Editing a nanobody against a Vibrio DUF7683 protein

We start with a nanobody that has no well-defined place on its target, a DUF7683 domain-containing protein from Vibrio. Every structure and binding effect I describe is computed, not observed.

The target sequence, possibly one domain of the protein: MKIVIEKFDKQTELLVSELAIEQEHLDGIAQVLGLKEDDIQFLTSGAGGFDISDAQALDIEKLIDKYFYDPEYDYQLGTAD

The starting nanobody: QVQLQESGGGLVQAGGSLRLSCTYSGQTSSIDVFGWFRQAPGKERETVATIRVKYGRPQYADAVKGRFTISRDNAKDTVYLEMNSLKPEDTAVYYCASAEKFGGPSGFDNWGQGTQVTVSS

In silico complex, binder last:
Amino acid sequence: MKIVIEKFDKQTELLVSELAIEQEHLDGIAQVLGLKEDDIQFLTSGAGGFDISDAQALDIEKLIDKYFYDPEYDYQLGTAD
Amino acid sequence: QVQLQESGGGLVQAGGSLRLSCTYSGQTSSIDVFGWFRQAPGKERETVATIRVKYGRPQYADAVKGRFTISRDNAKDTVYLEMNSLKPEDTAVYYCASAEKFGGPSGFDNWGQGTQVTVSS
């Protein structure tokens, strides 16, 4: 199971791509999203996830030092196999 | 206000199947996600499955993958949990919940009363 940033097309609502998140960044991303311990267990259960707002996406870019944000798409923190 | 009501629980032998239903009503147009949760005696409530209204994506806890299926029937205002290959460890009170935004358990603001599922060996 990998933690990923999921990218969704706003019009079709289909998943376009996944950006894998390295373990070292997970705590920082949790802080940006305001996730508590129960929220982390929700995510890692495989059944959970969290919407990422535009502002949160920009904060995550700074944290991981990688540009991925495009305002034409919606983003979620989720899991992949 | 959103009202959720579960039904379909009961006693079943290990290896058996049950289908739970959750009927929703009230101001439901703002619901973004439905979830099934469960709580066994003396244990913390845990996530079983979620389904997003907008993105149509069912997701499952690892413990139930391949055995349980969450689905939604918009015409009947109902969310289902089909449970197959049931094990005694699936014994719990099962709760349906909804949220306006996909987020952690604290974001699920509306909860049903629960329905008991008991799986005997």

Numbering runs sequentially along each chain, without an antibody scheme. Edits are always in the binder, and each mutant is built on and compared with the best design so far, the incumbent.

Mutant 1. If we apply T50M and R57N in CDR2, predicted binding goes down. A small hydroxyl side chain becomes long and nonpolar, and a positive charge disappears. That charge might matter against so acidic a target, but neither design settles into a pose, so contacts can't tell us.

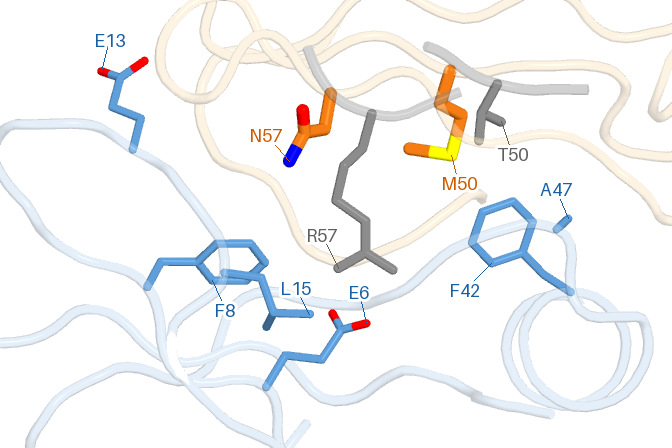
T50M and R57N near target E6, F8, F42 and A47, with old side chains gray, new ones orange and target residues blue. Only one of the repeated predictions is pictured each time, with dashes for its possible hydrogen bonds; the description keeps to bonds found in a majority of the models.

Mutant 2. The variant with G103N and F108Y is predicted to bind less tightly than the incumbent. Both edits add polar groups to CDR3, and the first also restricts a flexible backbone. The placement is still uncertain, which leaves the loss unexplained.

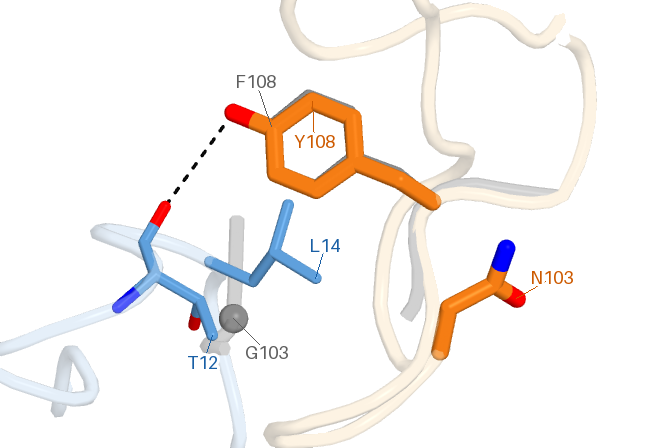
G103N and F108Y near target T12 and L14, with the old binder laid onto the new pose.

Mutant 3. Adding D32Y and Y55G should make predicted binding weaker. CDR1 trades an acid for an aromatic ring, while CDR2 gives up a ring altogether. With no dependable interface before or after, I can't apportion the loss, and we keep the starting design.

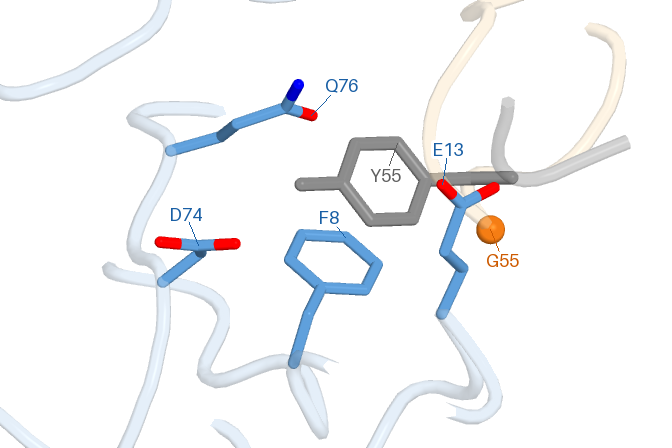
Y55G with target F8, E13, D74 and Q76.

Mutant 4. The predicted outcome for G103S and D109T, both in CDR3, is a gain. Now we have a pose to read. S103 just brushes target D39 and F50, and T109 makes no lasting contact, so the new contacts explain little. Serine may steady the loop, or dropping an acid may ease repulsion from the target. This becomes the incumbent.

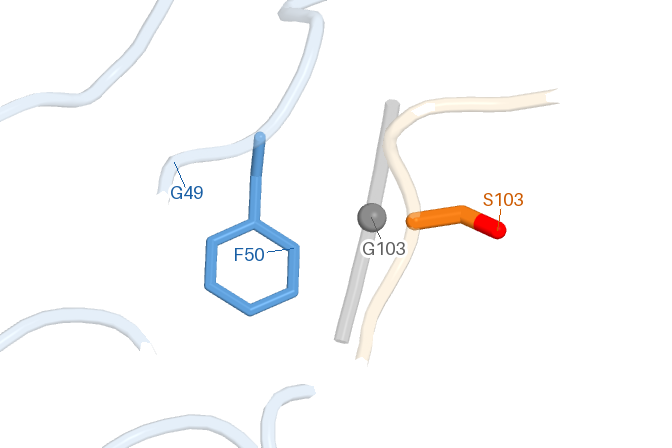
G103S beside target G49 and F50.

Mutant 5. If we make K54H and G56D in CDR2, predicted binding is better. K54 packs against target E13 and forms a salt bridge with D74. H54 gives up the bridge, but keeps the packing and hydrogen-bonds to E13. Position 56 has no stable contact either way. The gain could come from histidine's fit or from the loop's shape, and we carry both edits forward.

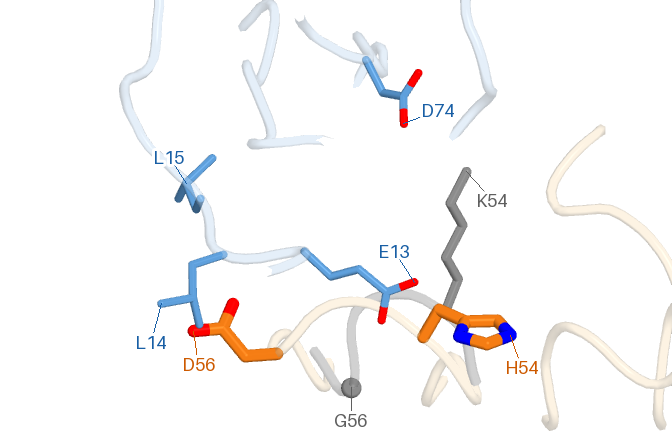
K54H and G56D with target E13, L14, L15 and D74.

Mutant 6. I'd call T50D with Y55F a heavy loser for predicted binding. In the incumbent's CDR2, T50 packs against target F42 and hydrogen-bonds to the A47 backbone. Y55 rests on target F8 and E13 and hydrogen-bonds to D74. The mutant has no reliable pose. A charge beside the target's F42 ring could be costly, and so could removing the tyrosine hydroxyl.

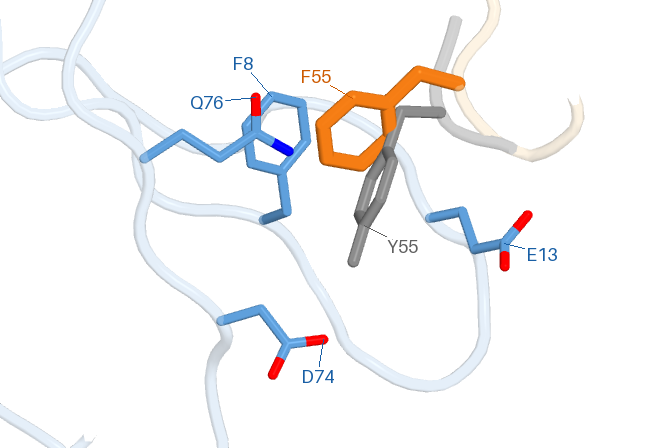
Y55F with target F8, E13, D74 and Q76, the mutant laid onto the earlier pose.

Mutant 7. Apply D56T and R57Y to CDR2, and predicted binding drops sharply. D56 has no regular partner, but R57 forms a salt bridge with target E6, which tyrosine cannot do. The mutant's placement becomes uncertain. The lost charge, the ring's bulk or an altered loop could each contribute.

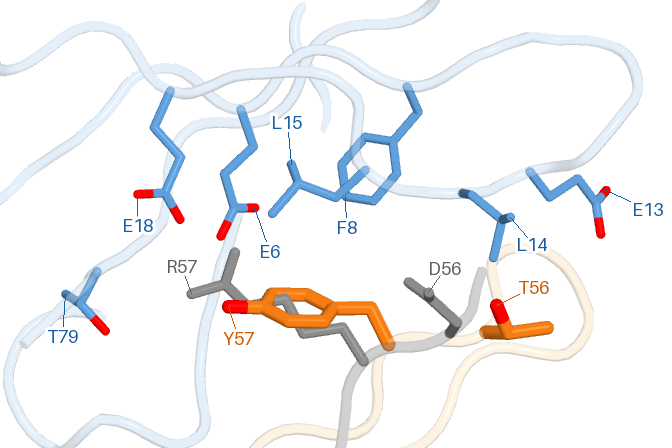
D56T and R57Y near target E6, F8, E13 and E18.

Mutant 8. The variant with H54K and D56S is expected to bind about as tightly as the incumbent. Lysine trades the hydrogen bond to target E13 for the salt bridge to D74, still packing on E13. S56 stays clear of the target, and binder Q59 gains a hydrogen bond to the target's G48 backbone. Either residue seems workable at 54, so histidine alone may not explain mutant 5. The incumbent stays.

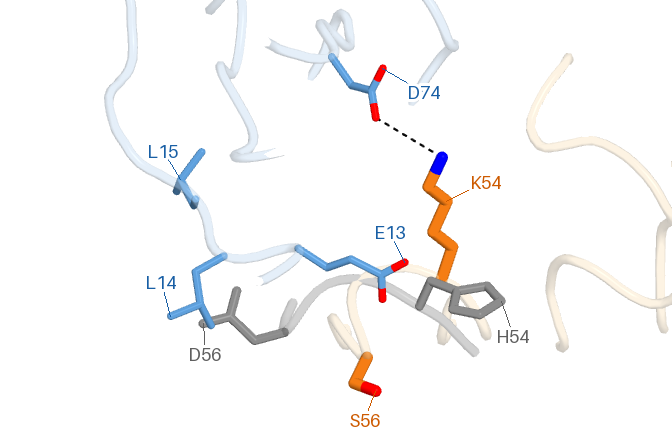
H54K and D56S with target E13, L14, L15 and D74.

Mutant 9. Adding R52T and K101Y should make predicted binding much weaker. R52, in CDR2, forms a salt bridge with target D51 and a hydrogen bond with Q76, while K101, in CDR3, has no consistent contact. The mutant finds no clear pose. I suspect the arginine, since threonine has neither its reach nor its charge, but both edits remove a positive charge.

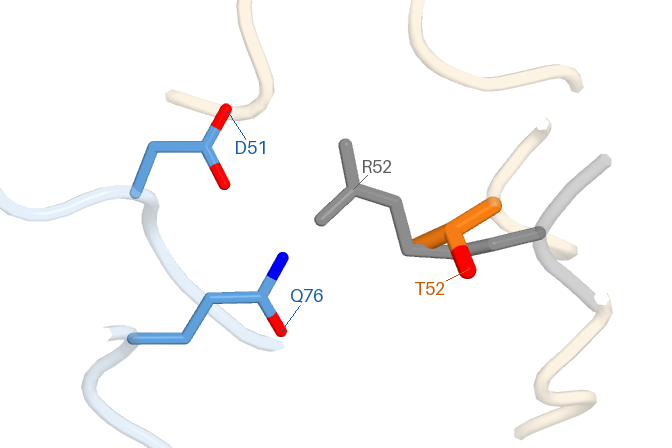
R52T with target D51 and Q76.

Mutant 10. The predicted outcome for H54N and Y55H is a large loss. These CDR2 neighbors both lie against target E13, with H54 hydrogen-bonding to it and Y55 also reaching F8 and D74. After the edits, the pose is unresolved. The replacements can still hydrogen-bond, but they are smaller and may fail to span this patch.

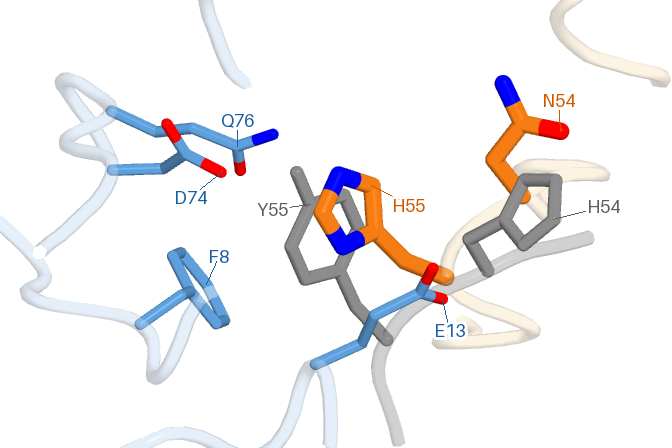
H54N and Y55H with target F8, E13, D74 and Q76.

Mutant 11. If F102D and G104F are made in CDR3, predicted binding is far poorer. F102 packs on target F42, G48 and G49, and shares a backbone hydrogen bond with D51. G104 grazes target D39, F42, G49 and F50. The mutant can't be placed with confidence. Plausibly, aspartate forfeits the packing and repels D51, while a ring at 104 crowds the interface.

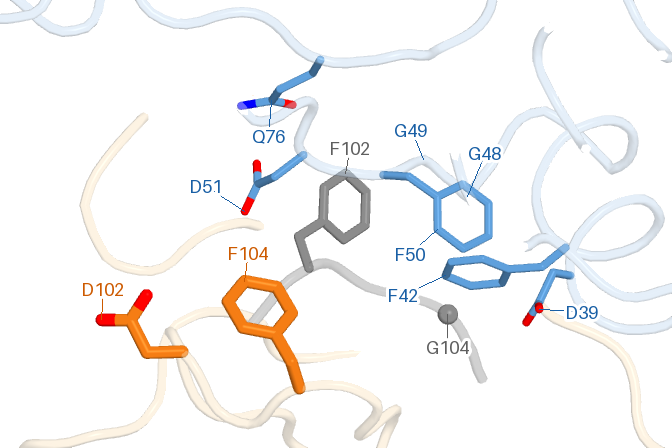
F102D and G104F with target D39, F42, G49, F50 and D51, the mutant laid onto the earlier pose.

Mutant 12. I'd call R57G with F102R a big loser for predicted binding. CDR2 gives up its salt bridge to target E6, CDR3 gives up the ring against F42, G48 and G49, and no convincing pose remains. Both charges have now appeared at 102 in much poorer mutants. That suggests a preference for a ring, though each came with a second edit.

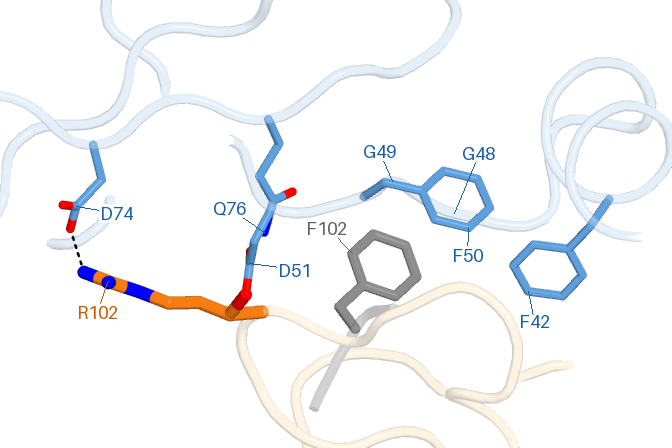
F102R with target F42, G48, G49, F50 and D51.

Mutant 13. With D56V and Q59F applied to CDR2, predicted binding falls steeply. Q59 packs against target A47, D56 has no persistent contact, and the mutant loses the defined pose. Phenylalanine may be too bulky beside that target loop. Alternatively, valine may distort CDR2: threonine, also branched near the backbone, occupies 56 in mutant 7.

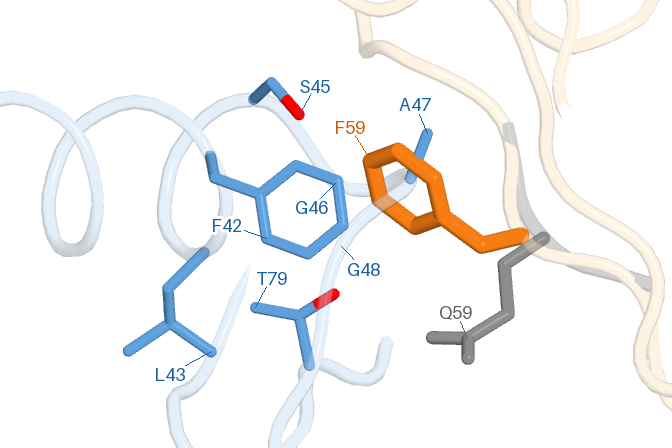
Q59F near target S45, G46, A47 and G48, the mutant laid onto the earlier pose.

Mutant 14. The variant with F102Y and G107A, both in CDR3, is predicted to bind far more tightly than the incumbent. Y102 keeps the backbone hydrogen bond with target D51 and adds a hydrogen bond to the G49 backbone. Its packing shifts from target F42, G48 and G49 to G49, F50, D51 and Q76. Elsewhere, binder D62 no longer sits close to the like charge of target D81. Tyrosine seems suited to this partly polar surface, although A107, with no steady contact, could help by stiffening the loop. This is our new incumbent.

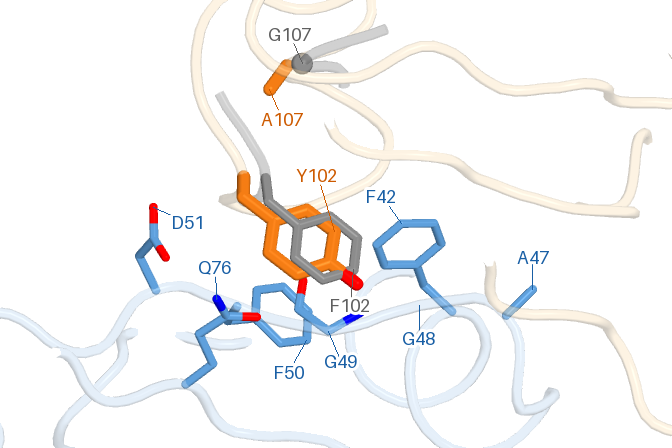
F102Y and G107A with target F42, G49, F50, D51 and Q76.

Mutant 15. Adding H54K and R57D to CDR2 should leave predicted binding about the same. By now R57 bridges to both target E6 and E18 and packs on F8. D57 loses all that and puts an acid near E6, though it hydrogen-bonds to Q76. Binder Y55 and Y60 lose backbone hydrogen bonds to target E13 and A47. In return, K54 swaps the E13 hydrogen bond for the D74 salt bridge, and Y102 gains packing on target G48. The contacts hardly explain a tie, but R57 appears dispensable in this setting. We keep the incumbent.

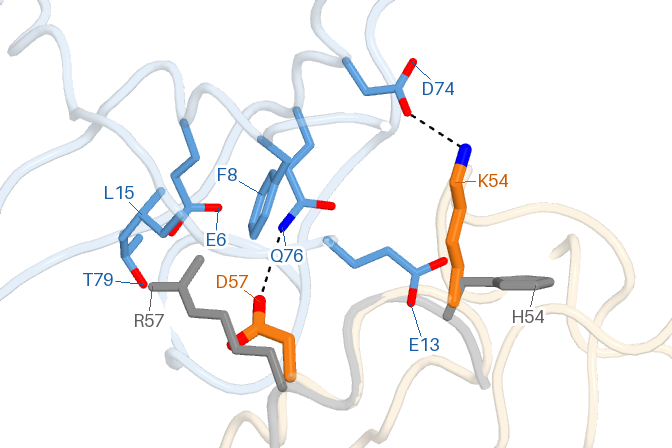
H54K and R57D with target E6, F8, E13, D74 and Q76.

Mutant 16. The predicted outcome for H54K and P58A, again in CDR2, is a loss. K54 bridges to target D74 but leaves E13, and position 58 has no firm contact before or after. Binder Y55 gains packing on target Q76, while R57 loses its bridge to E18 and Y60 its backbone bond to A47. Since H54K also appears in two ties, I suspect that proline helps hold the loop in shape.

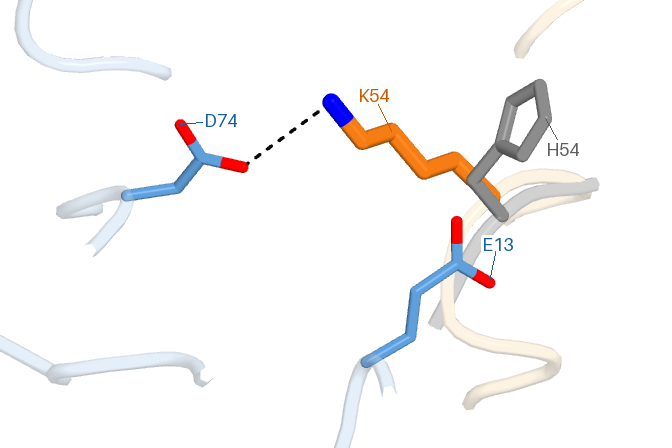
H54K with target E13 and D74.

Mutant 17. If we make S103V and P105R in CDR3, predicted binding is much poorer. P105 packs against target D38, D39 and F42, in a helical stretch, whereas R105 only skims D39 and F50. Position 103 keeps a faint touch on F50 and loses the one on D39. Binder Y102 also loses its packing on target Q76, and Y60 its backbone bond to A47. Proline's compact fit may be worth more than a positive charge, even beside two acids.

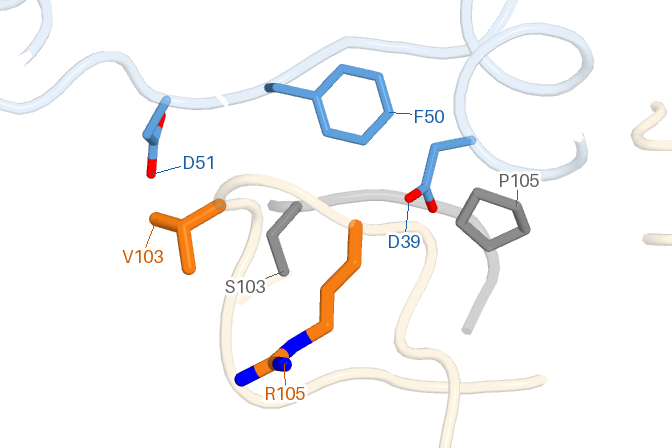
S103V and P105R with target D39, F50 and D51, the old binder laid onto the new pose.

The best design is therefore mutant 14, carrying K54H, G56D, F102Y, G103S, G107A and D109T. It is predicted to bind far better than the start, with moderate confidence in its interface.

Its sequence: QVQLQESGGGLVQAGGSLRLSCTYSGQTSSIDVFGWFRQAPGKERETVATIRVHYDRPQYADAVKGRFTISRDNAKDTVYLEMNSLKPEDTAVYYCASAEKYSGPSAFTNWGQGTQVTVSS

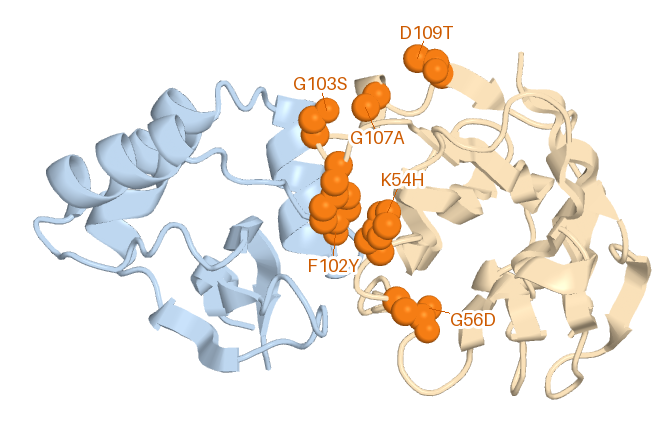
The final complex, with the target pale blue, the binder pale orange and the changed side chains as orange spheres.

So what does this target want? Edits come in pairs, so each preference is an inference. In CDR3, the predictions favor tyrosine at 102, packing and hydrogen-bonding along target G49 to D51, with small residues at 103 and 104. Binder P105 and F108 supply nonpolar packing around target F42, joined by T47 and T50.

In CDR2, they favor arginine at 52 for target D51 and Q76, tyrosine at 55 for F8, E13 and D74, and proline at 58. Position 54 accepts histidine or lysine. Arginine at 57 pairs with target E6 and E18, though aspartate ties when accompanied by K54. The framework contributes too: binder Y60 and D62 make backbone bonds to target A47 and S45, and K65 forms a salt bridge with D81.

The predictions argue against charge at 50, 102 or 105, bulky rings at 59 or 104, and threonine or valine at 56. Acidic as this target is, they favor positive charge where it reaches a partner, and snug packing around F42 and the loop that follows it.